Target, an SMI1/KNR4 family protein from Bacillales: MIFEKISFYPGKITYEDFDIDINKPLDFEDDGLKEDMFKVQYPDNFILDIGWYSGVNKFNIYIIKDFDWDNPIKKTECDLVDLYSKTETYAVYIRDLLSN

Starting nanobody, numbered sequentially along the chain like the target: QVQLVETGGGLVQAGGSLRLSCATSGFDLSLRLMGWYRQAPGKERELVASIDVFGSTKYADSVKGRFTISRDNAKNTISLEMNSLKPDDTAVYYCNILDWHPRPRGNWGQGTQVTVSS

All structures and outcomes described here are computed rather than measured, and come from evaluating the interface of each predicted complex.

## Mutant 1: K58H

K58H, in CDR2, is predicted to impair binding. The nanobody's K58 forms salt bridges with target D44 and D66 and rests against N45, although it also lies near the like charge of target K65. Histidine is shorter and mostly neutral, so it probably cannot maintain those bridges. The mutant cannot be placed reliably on the target, and the parent sequence is kept.

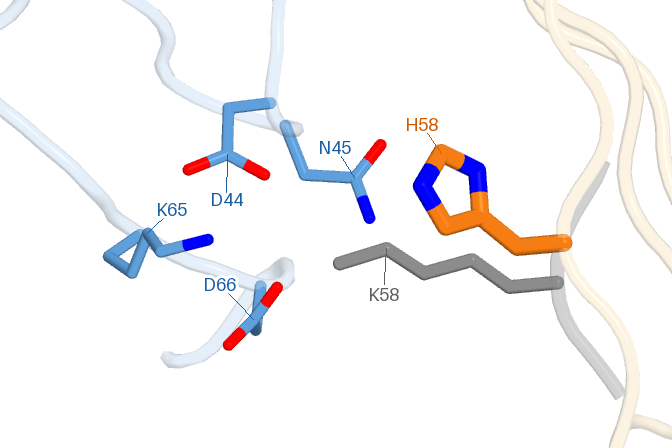
K58H near target D44, N45, K65 and D66, with the old side chain in gray, the new one in orange and target residues in blue. Here and below, any dashes link polar atoms that lie close in one sampled model; the text counts only contacts that most of the models share.

## Mutant 2: K58Y and L98F

Combining K58Y with L98F in CDR3 gives a much poorer predicted binder, with no dependable binding geometry. Tyrosine removes the charge that pairs with target D44 and D66, while phenylalanine adds bulk where L98 meets target F67. The lost charge echoes K58H, but either mutation could contribute. Neither is retained.

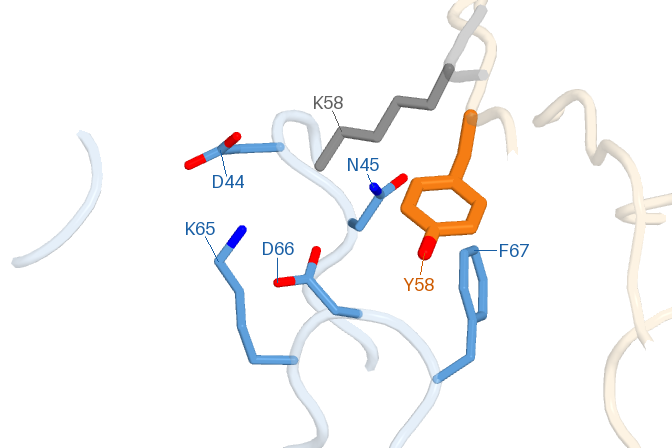
K58Y with target D44, N45, K65, D66 and F67.

## Mutant 3: S30W

S30W, in CDR1, is computed to be unfavorable and is discarded. The serine only grazes target K12, so there is little direct contact to lose. Tryptophan may be hard to accommodate at this edge, but the mutant's placement is uncertain and the contacts do not establish a cause.

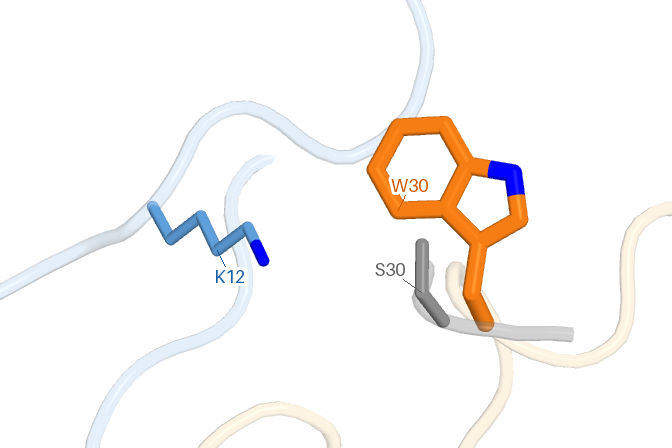
S30W beside target K12.

## Mutant 4: S50Q and F54H

The CDR2 pair S50Q and F54H is predicted to impair binding severely. In the parent sequence, S50 just brushes target F67, whereas F54 lies against target K12, Q41, Y42 and P43. A smaller, more polar ring may cover that surface less well, and glutamine may crowd F67. The complex is too uncertain to distinguish these explanations, and both mutations are dropped.

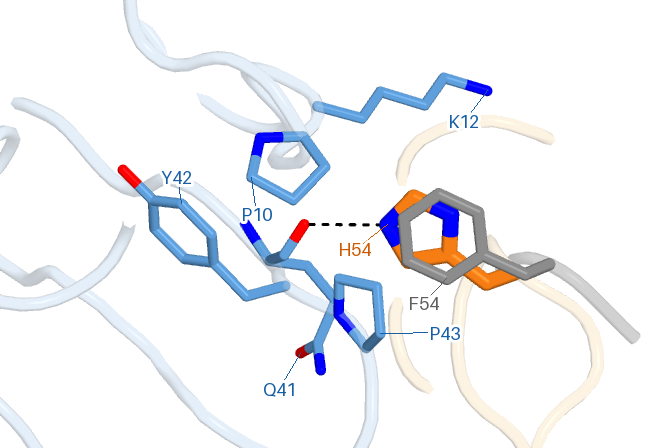
F54H among target P10, K12, Q41, Y42 and P43.

## Mutant 5: D52G and D99S

Together, D52G and D99S are computed to be strongly unfavorable, and no reliable complex emerges. D52 in CDR2 lightly touches target Q41 and N45. D99 in CDR3 lies against target K39 and makes a backbone hydrogen bond to it. Both mutations shorten a side chain and remove a negative charge, and glycine may also loosen CDR2. The parent sequence stands.

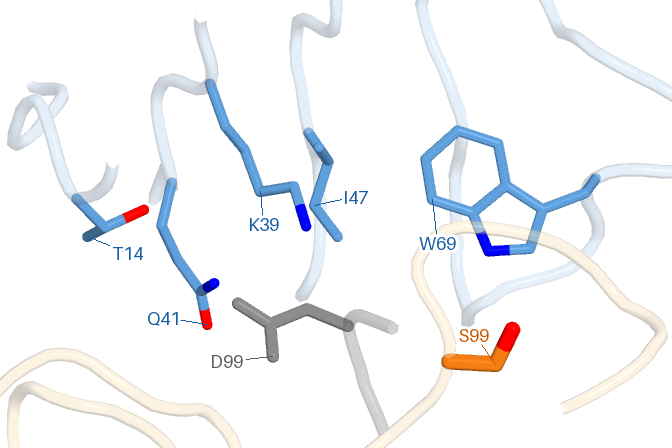
D99S, laid onto the parent's pose, with target T14, K39, Q41, I47 and W69.

## Mutant 6: L31R and P102F

The mutant carrying L31R and P102F is a far poorer predicted binder and is set aside. L31 in CDR1 normally contacts target T14, and P102 in CDR3 contacts target E35. Arginine brings a positive charge near target K12, while replacing proline removes a constraint on the loop. Either could explain why the model no longer settles on a binding position.

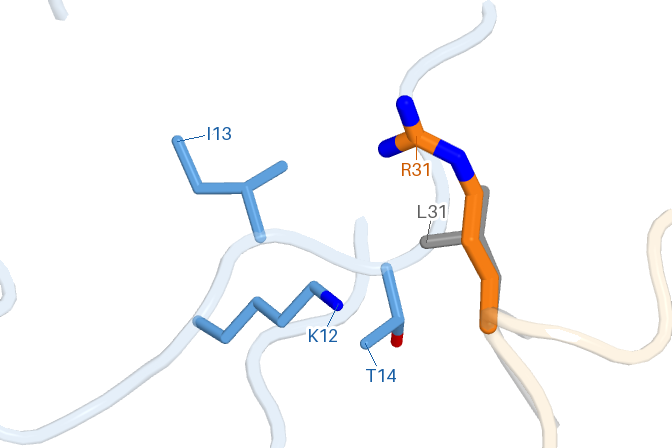
L31R, laid onto the parent's pose, with target K12, I13 and T14.

## Mutant 7: S30M and L31E

S30M with L31E is predicted to impair binding, again leaving the nanobody's position uncertain. Methionine enlarges a residue that scarcely reaches target K12, and glutamate replaces the leucine against target T14. Both charges have now fared poorly at position 31, suggesting a preference for a nonpolar group, though neither was tested alone. The pair is not kept.

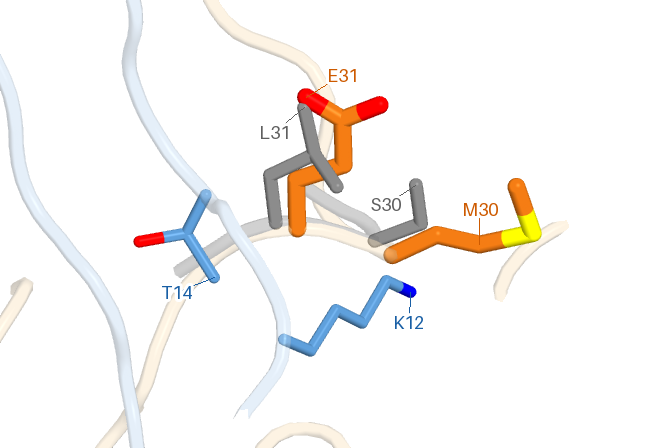
L31E and S30M beside target K12 and T14.

## Mutant 8: L33A

L33A, in CDR1, is predicted to improve binding greatly. Leucine contacts both target Q41 and F67, while alanine retains only the F67 contact. Two other nanobody residues now engage Q41: L31 gains a backbone hydrogen bond to it, and D99 settles against it.

The likely explanation is that leucine takes up room that its neighbors can use better. A residue can touch the target and still obstruct a closer fit. This mutant becomes the parent sequence.

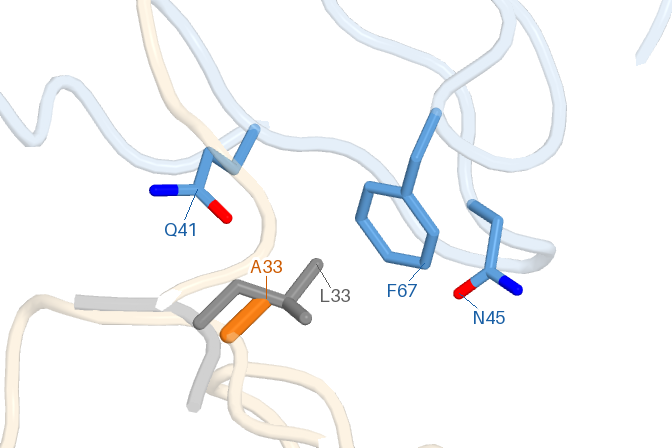
L33A with target Q41, N45 and F67.

## Mutant 9: G55D

G55D leaves predicted binding essentially unchanged. Neither glycine nor aspartate makes a consistent contact with the target from this CDR2 position, so the added charge has no evident partner. The mutation is not carried forward.

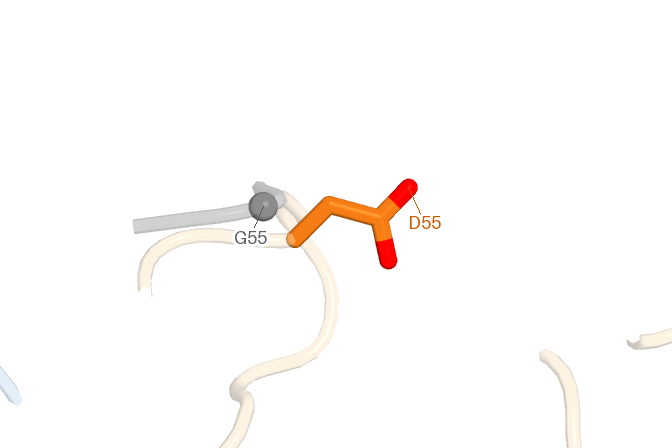
G55D, with no target residue close enough to be drawn.

## Mutant 10: D52N and G106R

D52N together with G106R is computed to be favorable. In the parent sequence, D52 makes only glancing contact with target Y42, D44 and N45, whereas N52 forms a hydrogen bond to N45. The amide keeps aspartate's size, adds a hydrogen bond donor and removes a negative charge near target D44. Position 106 in CDR3 has no persistent target contact before or after.

Elsewhere, nanobody S50 closes on target F67, R103 comes against target E35, and K58 trades its contact with target N45 for closer contact with D66. N52 offers the more direct explanation, but an indirect contribution from R106 cannot be excluded. Both mutations enter the parent sequence.

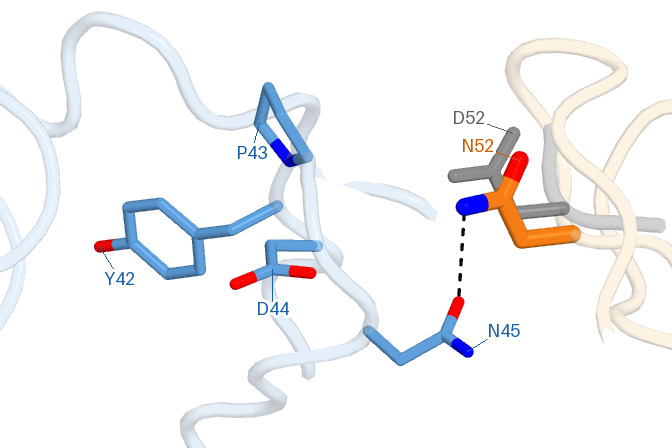
D52N with target Y42, P43, D44 and N45.

## Mutant 11: V53I and H101S

V53I with H101S is computed to be about neutral. In CDR2, isoleucine keeps valine's contact with target Q41 and also reaches target K12, but the neighboring F54 loses its own K12 contact. In CDR3, serine keeps histidine's contact with target W69, gives up target Y62 and gains a hydrogen bond to target D36. These exchanges may roughly cancel, and the parent sequence is unchanged.

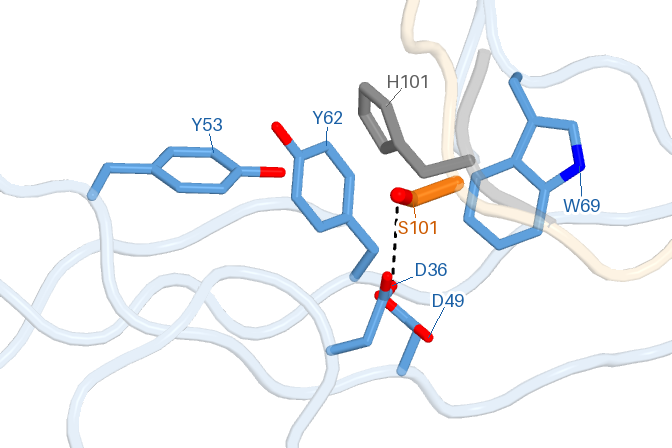
H101S with target D36, D49, Y53, Y62 and W69.

## Mutant 12: L98V and H101S

Pairing L98V with H101S makes little difference to predicted binding. Like leucine, V98 touches target F67 and makes a backbone hydrogen bond to target W69. S101 again keeps W69 and loses target Y62, while nanobody R105 gains a salt bridge with target E35. Histidine thus appears dispensable at position 101, but neither mutation is adopted.

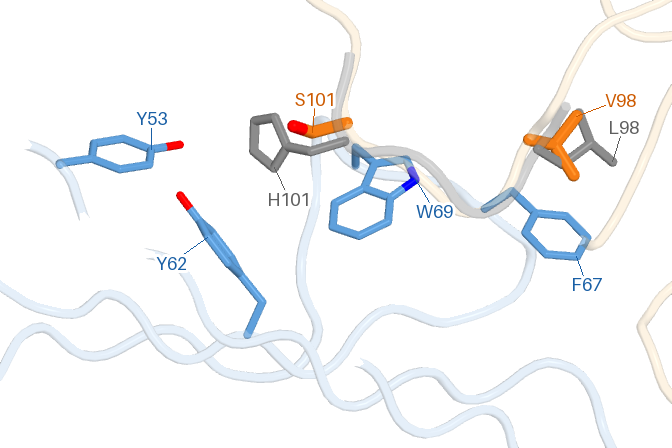
L98V and H101S with target Y53, Y62, F67 and W69.

## Mutant 13: L98V

On its own, L98V is also computed to be neutral. The contact with target F67 and the backbone hydrogen bond to target W69 both survive, so the smaller aliphatic side chain seems sufficient. This also suggests that H101S has little net effect in the preceding mutant. The parent sequence keeps leucine.

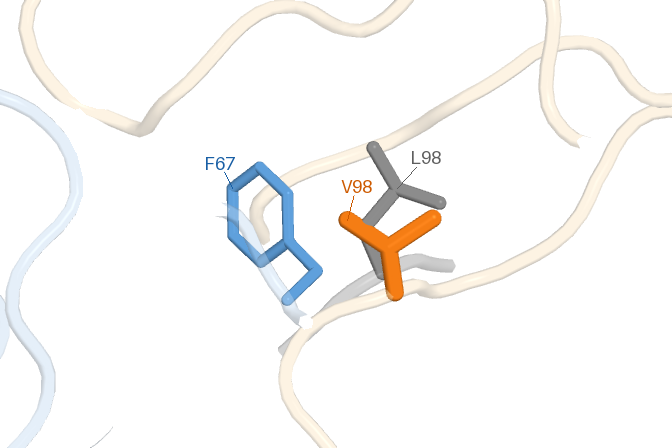
L98V beside target F67.

## Mutant 14: L98H and R103K

L98H with R103K yields a poorer predicted binder. H98 still touches target F67 but lacks the backbone hydrogen bond to target W69 that leucine and valine both support. K103 preserves the salt bridges with target E35 and D36, yet loses arginine's close packing against E35. Nanobody S50 also loses contact with F67, and K58 moves away from target K65.

Keeping the charge pairs is evidently not enough, perhaps because the fit around them loosens. The two mutations cannot be judged separately, and both are rejected.

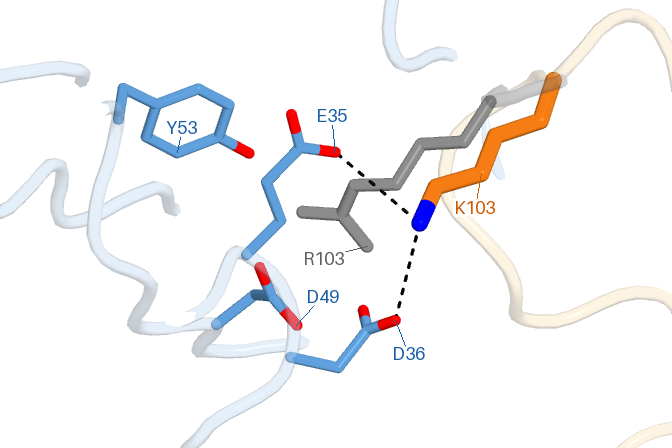
R103K with target E35, D36, D49 and Y53.

## Mutant 15: S30H and D99E

The combination of S30H and D99E is computed to be unfavorable. Local contacts change little: H30 only skims target K12, and E99 reproduces aspartate's packing and hydrogen bonds with target K39 and Q41.

Further away, nanobody R32 gains hydrogen bonds and packing with target T14, but F54 loses target K12 and L98 loses its backbone hydrogen bond to target W69. The larger side chains may shift the loops enough to cost more than they gain. The parent sequence is retained.

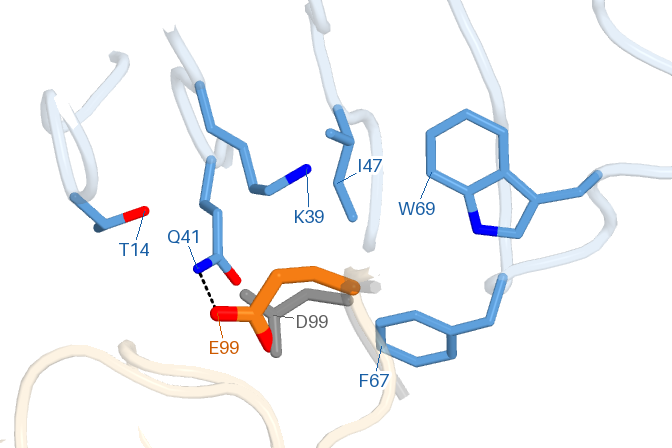
D99E with target T14, K39, Q41, I47, F67 and W69.

## Mutant 16: S50R

S50R is predicted to impair binding. Arginine keeps serine's contact with target F67 and forms a salt bridge with target D66, and nanobody D99 gains a contact with F67. However, nanobody K58 loses both its salt bridge and its packing with D66, and moves away from target K65. The arginine appears to displace an existing partner of D66 rather than add to it. Serine stays.

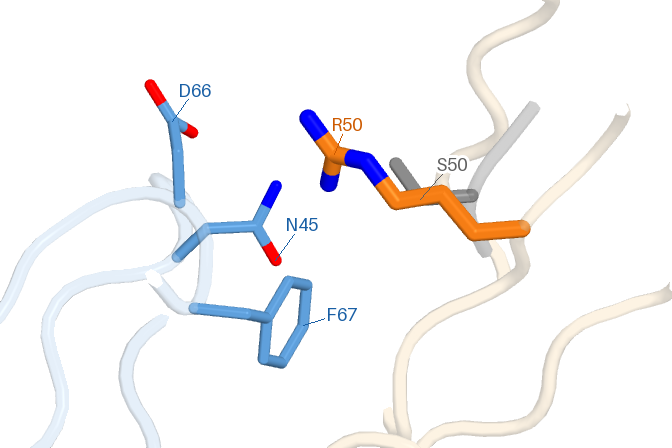
S50R with target N45, D66 and F67.

## Mutant 17: H101L and P104V

Introducing H101L and P104V into CDR3 gives a better predicted binder. L101 retains the contacts with target Y62 and W69, presenting a nonpolar surface to these aromatic rings. P104 has no steady partner, whereas V104 lies against target E35 and D36, possibly because the loop is freer without proline.

Nanobody R32 also gains hydrogen bonds to the side chain and backbone of target T14, while R103 gives up its salt bridge with D36. The benefit belongs to the pair, and both mutations join the parent sequence.

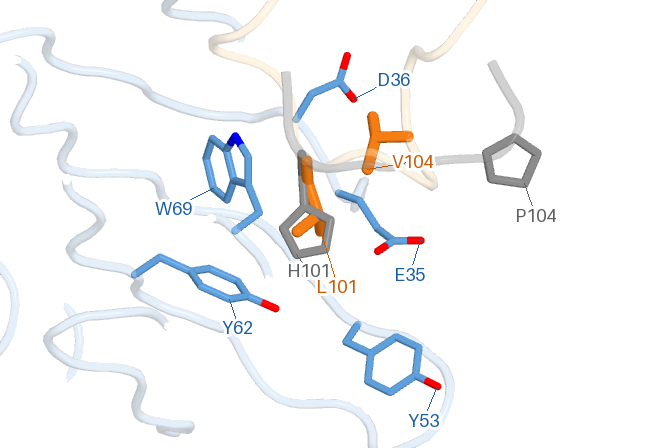
H101L and P104V with target E35, D36, Y53, Y62 and W69.

## Mutant 18: N52L

N52L is computed to be strongly unfavorable, and the mutant has no trustworthy placement on the target. Leucine is similar in shape to asparagine, but its side chain cannot form the hydrogen bond to target N45. This single mutation suggests that polarity matters at position 52, and N52 is kept.

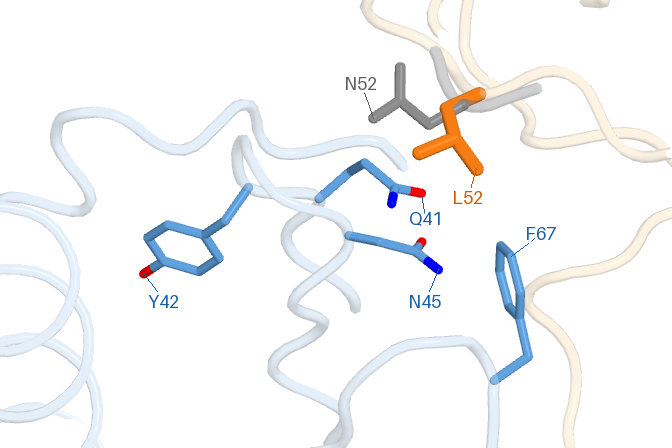
N52L with target Q41, Y42, N45 and F67.

## The resulting design

The best design carries L33A, D52N, H101L, P104V and G106R. It is a far better predicted binder than the starting nanobody, and its interface is modelled with confidence.

Final sequence: QVQLVETGGGLVQAGGSLRLSCATSGFDLSLRAMGWYRQAPGKERELVASINVFGSTKYADSVKGRFTISRDNAKNTISLEMNSLKPDDTAVYYCNILDWLPRVRRNWGQGTQVTVSS

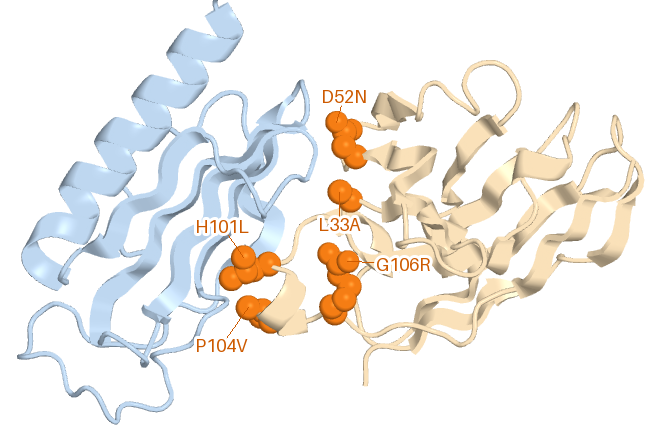
The whole final complex, with the target in pale blue, the nanobody in pale orange and the side chains that differ from the start as orange spheres.

## What the target wants from a binder

The predictions favor leaving room around target Q41 and F67. A small side chain at nanobody position 33 gives the clearest gain, apparently letting L31 and D99 engage Q41. In CDR2, they favor a neutral amide at 52 for target N45 and lysine at 58 for target D66, with a small S50 beside F67. F54 covers target K12, Q41, Y42 and P43, although its importance is not tested alone.

In CDR3, the favored arrangement presents aliphatic side chains to the target's aromatic residues: leucine or valine at 98 against F67, and leucine at 101 against Y62 and W69, where histidine and serine are also tolerated. Backbone hydrogen bonds from positions 98 and 100 to W69, and from 99 to target K39, hold the loop in the model. R103 and R105 pair with the target's acidic E35 and D36, with V104 lying against both.

The predictions disfavor leucine at 33 or 52, loss of the positive charge at 58, a competing arginine at 50 and tryptophan at 30. Charged residues at 31, rings at 98 and replacements for D99 also fare poorly, though only in combination with other mutations. Throughout, a new contact is worth judging by what it does to the contacts around it.